The target is a lysozyme inhibitor LprI-like N-terminal domain-containing protein from Bordetella.

Target sequence: MNACEAAIGNQPRTAMQACLSSRLKNAQENLQRAYARARDELKAIDSSATPHALQALKASRESFNVFMDKECKRQGAAMLGGSGSGDVELACQVALTRWRADALRQD

Starting minibinder sequence: MSEEILEEIRALMKMLEALQQLREAARAELKAVSASSGDGGGSPKQRKIARKLESLIRIVESQMRAVRELLERVLAESSSSS

A model of the two together, with the target as the first chain:
């Protein structure tokens, strides 16, 4: 679940959030590249379907963002205000962001 | 079922709707390109478009499967948490 736990070992909790934030930034960059590739491939098709396909890609992206926001906040809230609530939310965002990038590449 | 879980389900369903619209648009265009070429006798550009549309449909269907699996997991988690 959380590779940062293994990576930081006994370091303080601020190292956990730094690690997770760095992993999230990297995952977000990979996802943006996956969306850019998907957009470029749709434009390369250059058919009468391309405008609707671009709209559908955008709509699916926005719906995913809503889902991830709600799911990761729900996972964090399950900590009932305990320590690590923010870490759980960040780890969730990393996992789902990676999942979305993988889904965009699978065929 | 909590309001948060309901919003998650709605978001995943909207995502599936968007992917379905993409799939149907691609299918309609593939049919149009195939009909205008009168079978496999189309120009090289038309054949390339058809191949890319087929690949797009396959990718979209894979995404739809992944989203359905995620929706099933959310539903299962809501049942076990109640």
């Amino acid at each position: 679940m959380n590779a940062c736990e293994a990576a930081i070992g006994n370091q303080p909790r601020t190292a956990m959030q730094a690690c997770l934030s760095s992993r999230l930034k990297n995952a977000q960059e990979n996802l943006q590249r996956a969306y850019a590739r998907a957009r470029d491939e749709l434009k390369a098709i250059d058919s009468s379907a391309t405008p609707h396909a671009l709209q559908a890609l955008k709509a699916s992206r926005e719906s995913f963002n809503v889902f991830m926001d709600k799911e990761c906040k729900r996972q964090g809230a399950a900590m009932l205000g305990g320590s690590g609530s923010g870490d759980v939310e960040l780890a969730c965002q990393v996992a789902l962001t990676r999942w979305r990038a993988d889904a965009l590449r699978q065929d | 079922m909590s309001e948060e879980i309901l919003e998650e389900i709605r978001a995943l369903m909207k995502m599936l709707e968007a992917l379905q619209q993409l799939r149907e648009a691609a299918r309609a265009e593939l049919k149009a390109v195939s009909a205008s070429s009168g079978d496999g006798g189309g120009s090289p550009k038309q054949r390339k478009i058809a191949r890319k549309l087929e690949s797009l449909i396959r990718i979209v269907e894979s995404q739809m499967r992944a989203v359905r699996e995620l929706l099933e997991r959310v539903l299962a988690e809501s049942s076990s948490s109640s």

All structures and outcomes described here are computed rather than measured, and may not reflect real binding.

The first candidate carries L70->M, in the binder's second helix, where leucine rests against the target's F67 and W99. The predicted outcome, with the starting design as the point of comparison, is a gain in binding. Methionine keeps the same aromatic partners, and its flexible, unbranched chain may settle against them more comfortably. This candidate becomes the parent sequence, the best design so far, on which further swaps are made and against which they are judged.

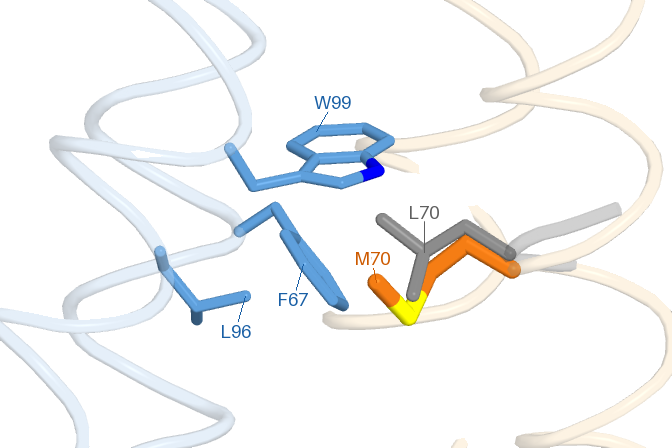
L70->M beside the target's F67, L96 and W99, with the old side chain in gray, the new one in orange and target residues in blue. Here and below, any dashes link polar atoms that lie close in one sampled model; the description keeps to bonds found in a majority of the models.

Nearby on the same helix, V67->M replaces a binder valine that lies against the target's W99. With this swap, predicted binding comes out far weaker than for the parent sequence. Methionine still touches W99, and binder E29 picks up target A49, so the contacts do not explain the loss. The longer chain may be too much for the space. Valine stays.

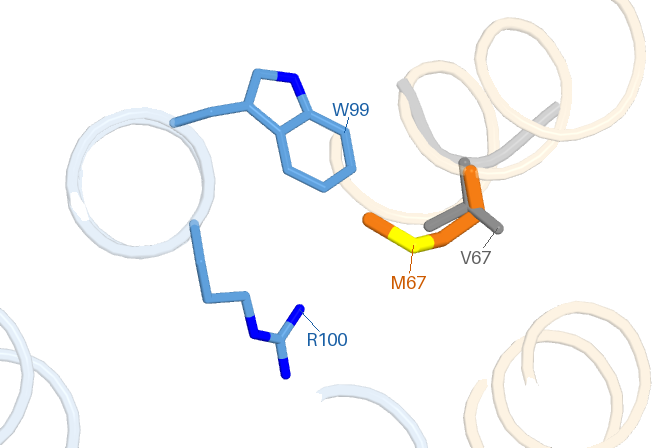
V67->M with the target's W99 and R100.

The neighboring binder alanine, changed by A66->P, also touches target W99. Should the swap be adopted, the target is expected to be held about equally tightly. Proline adds a contact with target A103, but the first helix shifts its hold: binder L22 gains target H52 and A56, while M15 loses target R100 and A18 loses A59 and S60. These changes may cancel, and alanine is retained.

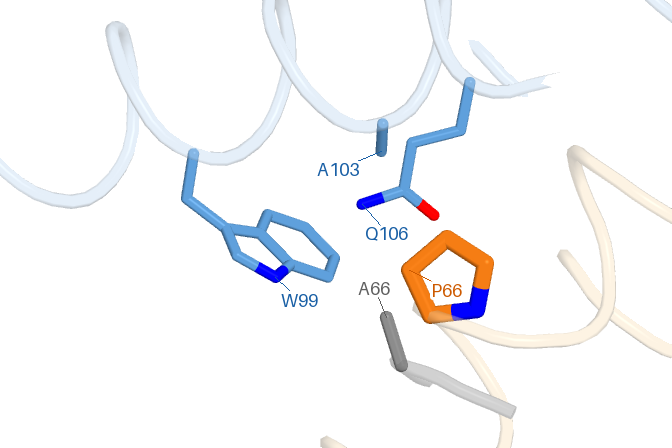
A66->P with the target's W99, A103 and Q106.

M70->F puts an aromatic ring in place of the binder methionine that meets target F67 and W99. If it is built into the binder, the target is predicted to find it a far looser partner. Phenylalanine keeps F67 but loses W99, and contacts rearrange along the first helix, where binder I5, M15 and L19 each lose a partner. A rigid ring probably cannot fit where a pliable chain does. Methionine remains.

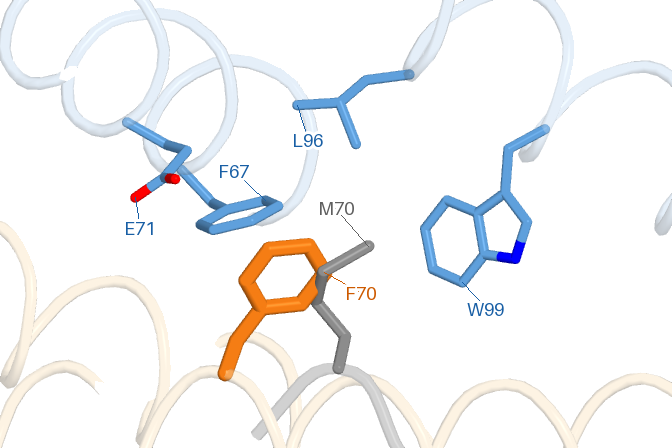
M70->F with the target's F67, E71, L96 and W99.

Earlier in the second helix, L56->V shortens a binder leucine that only grazes target L42. For this swap, the model expects binding to rise. Although smaller, valine makes a fuller contact with L42, which suggests that a compact side chain lets the two hydrophobic surfaces sit closer together. V56 joins M70 in the parent sequence.

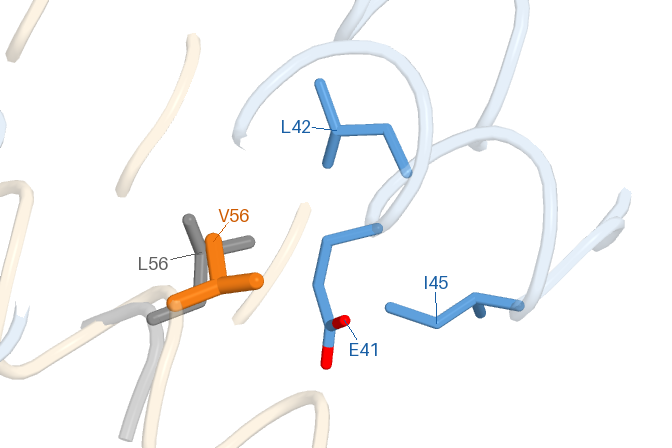
L56->V with the target's E41, L42 and I45.

E29->F alters a glutamate on the binder's first helix that lies against S47, in a target loop. As long as it is included, the binder is predicted to underperform the parent sequence. Phenylalanine spreads over target I45, S47, A49 and T50, but binder K52 loses I45 and V56 loses L42. The ring seems to win its contacts at the expense of the second helix, and the swap is dropped.

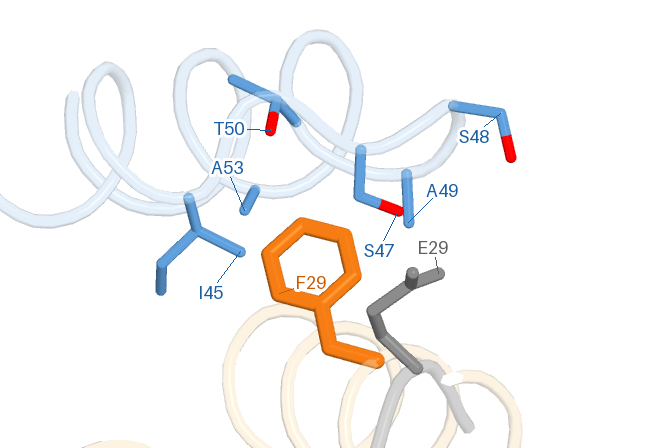
E29->F with the target's I45, S47, S48, A49, T50 and A53.

E69->R reverses the charge of a second-helix residue that has no lasting contact with the target. Against the parent sequence, the computed binding outcome is a wash. Arginine finds no partner either, so the charge here probably matters little to the interface. Glutamate is kept.

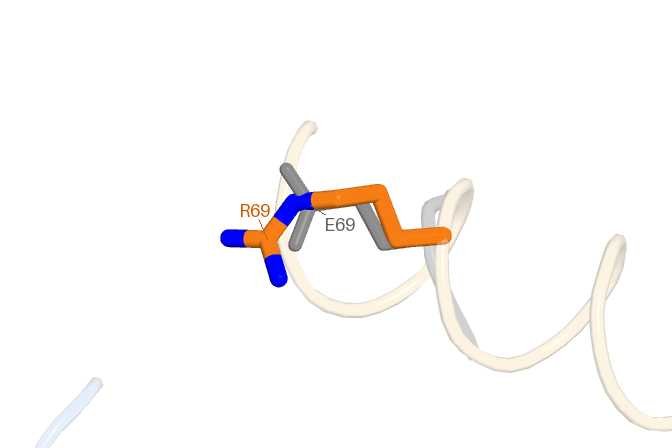
E69->R, with no target residue near enough to be drawn.

In the middle of the first helix, L19->Y replaces a binder leucine that sits against target S60. With tyrosine, modelled binding comes out far weaker than for the parent sequence. The new residue keeps S60 and forms a hydrogen bond to target R100, yet binder L22 loses target L42, and I59 moves from target Q106 to D107. The ring's bulk likely disturbs the surrounding fit by more than the hydrogen bond repays, and leucine stays.

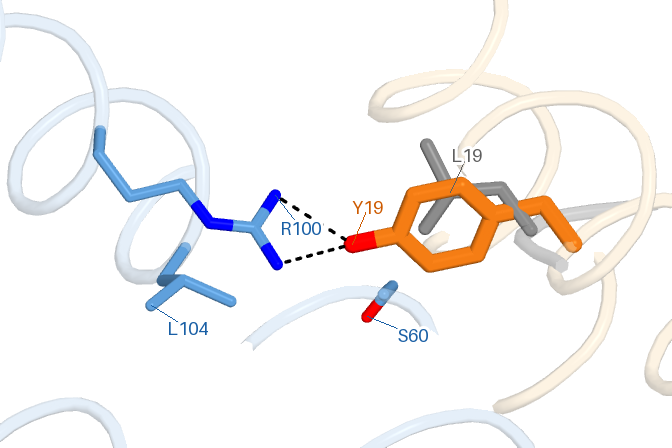
L19->Y with the target's S60, R100 and L104.

M70->Y returns to the binder methionine lying against target F67 and W99. Should it be adopted, the target is expected to be held much more weakly. Tyrosine touches target F67, E71 and L96 but, like phenylalanine, gives up W99, while distant contacts such as that of binder L22 with target L42 are lost. Both aromatic swaps suggest that this site needs a chain able to adapt to the target's rings. M70 is retained.

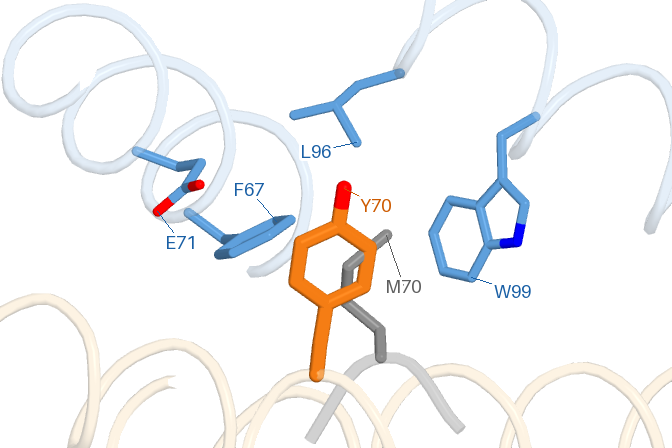
M70->Y with the target's F67, E71, L96 and W99.

L22->Q places a polar amide on the first helix, where the binder's leucine meets target L42 and A53. If this swap is made, the target is predicted to find the binder a far looser partner. The model no longer places the binder with confidence, so new contacts cannot be described. Glutamine is similar in size to leucine, and the likely cost is a polar group against a nonpolar patch. The parent sequence is unchanged.

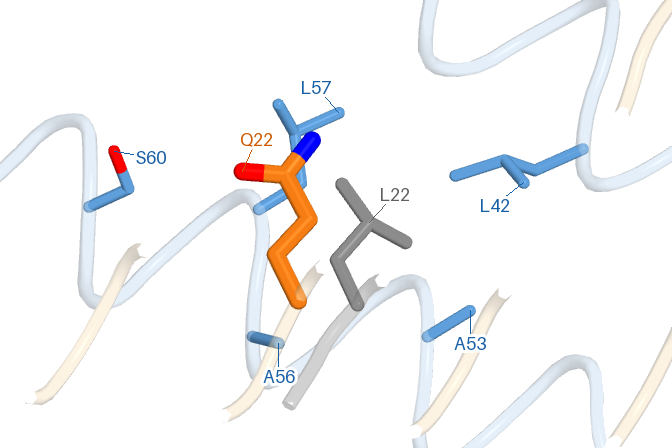
L22->Q with the target's L42, A53, A56, L57 and S60.

The candidate E8->R/E29->K/K52->E reverses three binder charges. On the first helix, E8 forms a salt bridge with target R74 and lies against F67, K70 and the like-charged E71, while E29 touches target S47. On the second, K52 rests on target I45. For this combination, the model expects binding to fall sharply. No reliable arrangement of the complex emerges. Arginine at position 8 could be repelled by K70 and R74, but no single swap can be blamed, and none is kept.

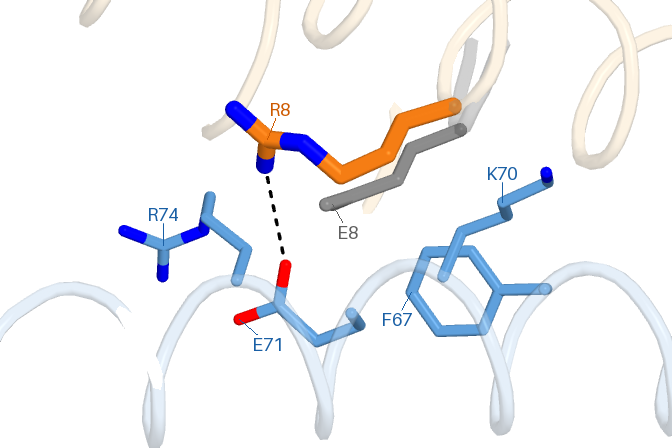
E8->R with the target's F67, K70, E71 and R74.

K14->N removes a positive charge from the first helix, at a binder residue that just brushes target S63. As long as it is included, the binder is expected to track the parent sequence closely. Asparagine is equally marginal to S63, and a hydrogen bond appearing between binder E29 and target S47 brings no evident benefit. Position 14 seems peripheral, and lysine stays.

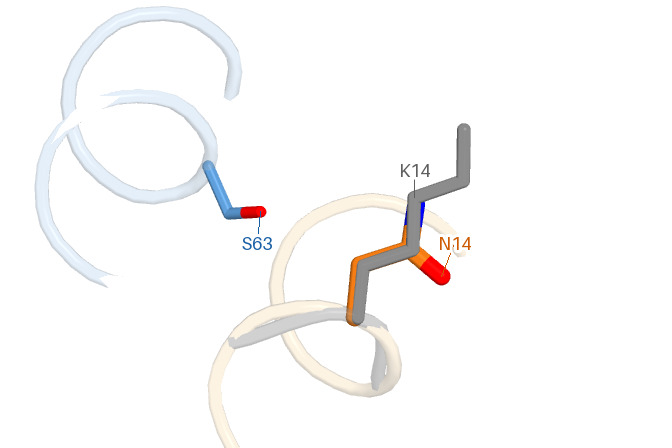
K14->N with the target's S63.

R10->S/R47->E/S62->R changes one residue on the binder's first helix and two on its second. Neither arginine engages the target consistently, and S62 only skims target A103. The predicted binding outcome, relative to the parent sequence, is a gain. S10 and E47 remain out of contact, but R62 hydrogen bonds to the backbone of target A103 and R105, lies against R105 despite their like charge, and forms a salt bridge with D107. Salt bridges also appear from binder K52 to target E41 and from binder R58 to D107. Arginine's reach to the target's acidic tail is a plausible cause, though the swaps are not tested separately. All three enter the parent sequence.

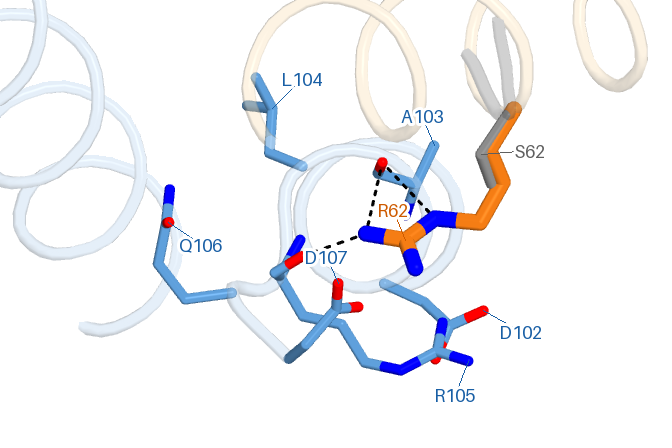
S62->R with the target's residues D102 to D107.

Near the start of the first helix, I5->T replaces a binder isoleucine that leans on target R74. With threonine, computed binding comes out about equal to that of the parent sequence. The smaller residue scarcely reaches R74, which implies that this hydrophobic contact contributes little. Isoleucine is kept.

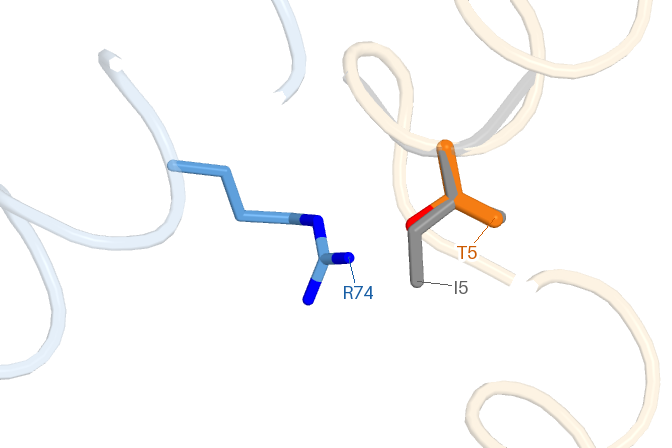
I5->T with the target's R74.

One residue earlier, E4->M replaces a binder glutamate in only glancing contact with target K70 and R74. Should it be adopted, the target is predicted to be held about as tightly as before. Methionine settles against R74, while the salt bridge from binder R58 to target D107 disappears. The effects may offset each other or both be small, and the swap is not taken up.

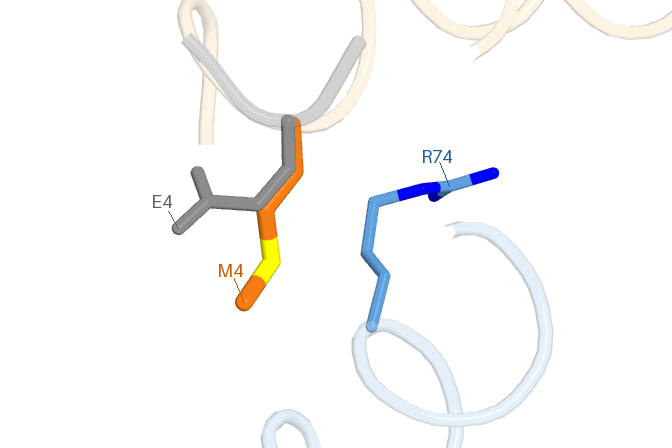
E4->M with the target's R74.

S10->E adds a negative charge at a first-helix position with no persistent target contact. If it is introduced, the target is expected to find the binder an essentially unchanged partner. Glutamate also stays clear of the target, consistent with a position that has little role in recognition. Serine remains.

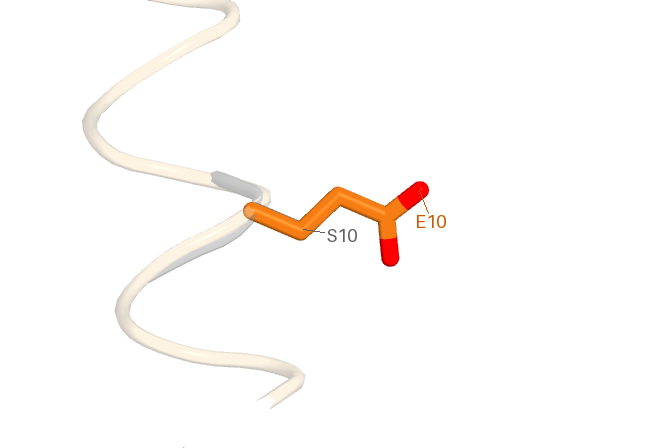
S10->E, with no target residue in range to be shown.

Toward the end of the second helix, E77->A removes a binder glutamate that forms a salt bridge with target R74 but sits near the like-charged E71. For this swap, the model expects binding to hold. Alanine makes no stable contact, so attraction and repulsion vanish together and may have been roughly in balance. The parent sequence keeps E77.

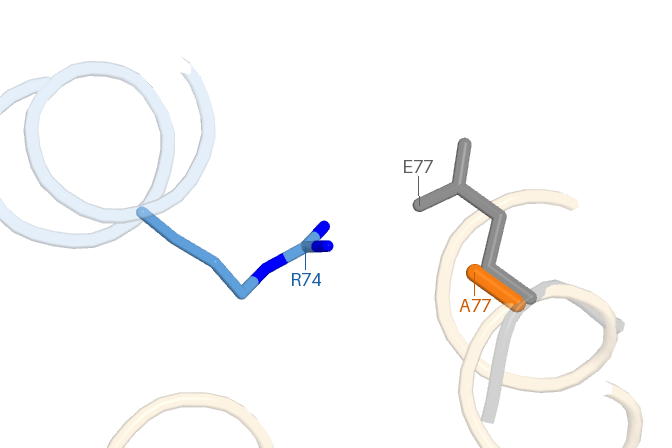
E77->A with the target's R74.

R62->F replaces the binder arginine that bonds to the backbone of target A103 and R105 and pairs with D107. As long as phenylalanine is present, the binder is predicted to underperform the parent sequence. The ring touches only A103, and the salt bridge from binder K52 to target E41 is also lost. This supports the inference that position 62 benefits from arginine's charge and hydrogen bond donors rather than from size alone. R62 stays.

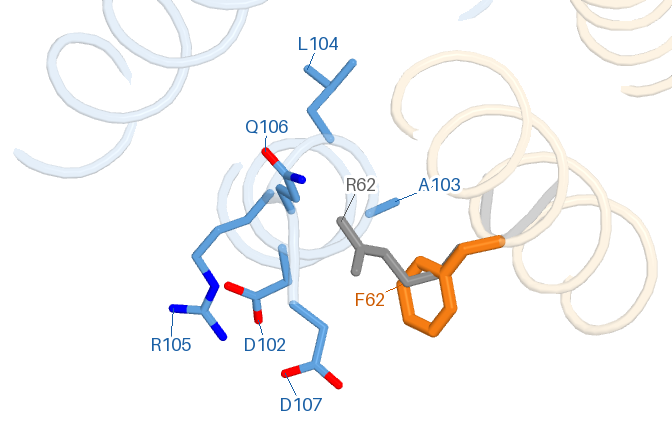
R62->F with the target's residues D102 to D107.

E7->Q neutralizes a first-helix glutamate that lies against target K70 and forms a salt bridge with it. Compared with the parent sequence, the modelled binding outcome is a wash. Glutamine preserves the contact without the charge pairing, which suggests that this salt bridge adds little. Glutamate is retained.

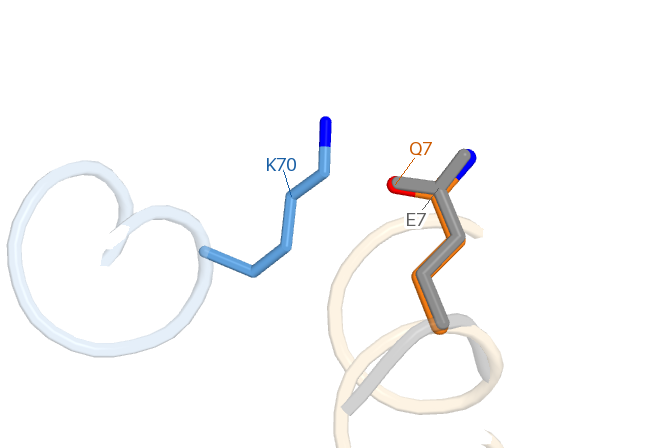
E7->Q with the target's K70.

The best design overall carries R10->S/R47->E/L56->V/S62->R/L70->M. It is predicted to bind far better than the starting design, and its interface is modelled with confidence.

Final sequence: MSEEILEEISALMKMLEALQQLREAARAELKAVSASSGDGGGSPKQEKIARKLESVIRIVERQMRAVREMLERVLAESSSSS

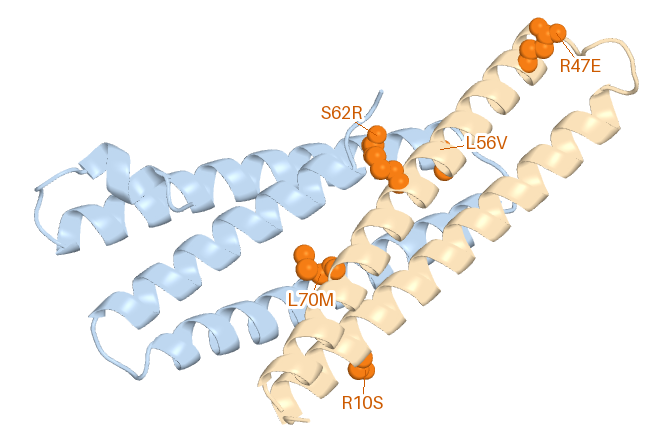
The final complex, with the target in pale blue, the binder in pale orange and the side chains that differ from the start as orange spheres.

Against this target, the predictions favor nonpolar side chains of well-matched size along both binder helices. The target's F67 and W99 are best met by flexible methionine at binder position 70, with valine rather than methionine at 67. Target L42 favors compact valine at 56 and hydrophobic leucine at 22, and leucine suits position 19 against target S60. Binder A11, L12, M15 and A18 also line the interface, and Q63 hydrogen bonds to target R100, but these positions are untested. At the target's tail, the predictions favor arginine at 62, long enough to reach D107 and able to donate hydrogen bonds to the backbone.

The changes predicted to weaken binding are aromatic rings at binder positions 19, 29, 62 and 70, glutamine at 22, methionine at 67, and reversal of the charges at 8, 29 and 52 together. Positions 4, 5, 7, 10, 14, 66, 69 and 77 tolerate the single swaps tried, even where a salt bridge is lost. Added contacts alone are a poor guide, since bulky residues that reach new target partners repeatedly unsettle the fit elsewhere.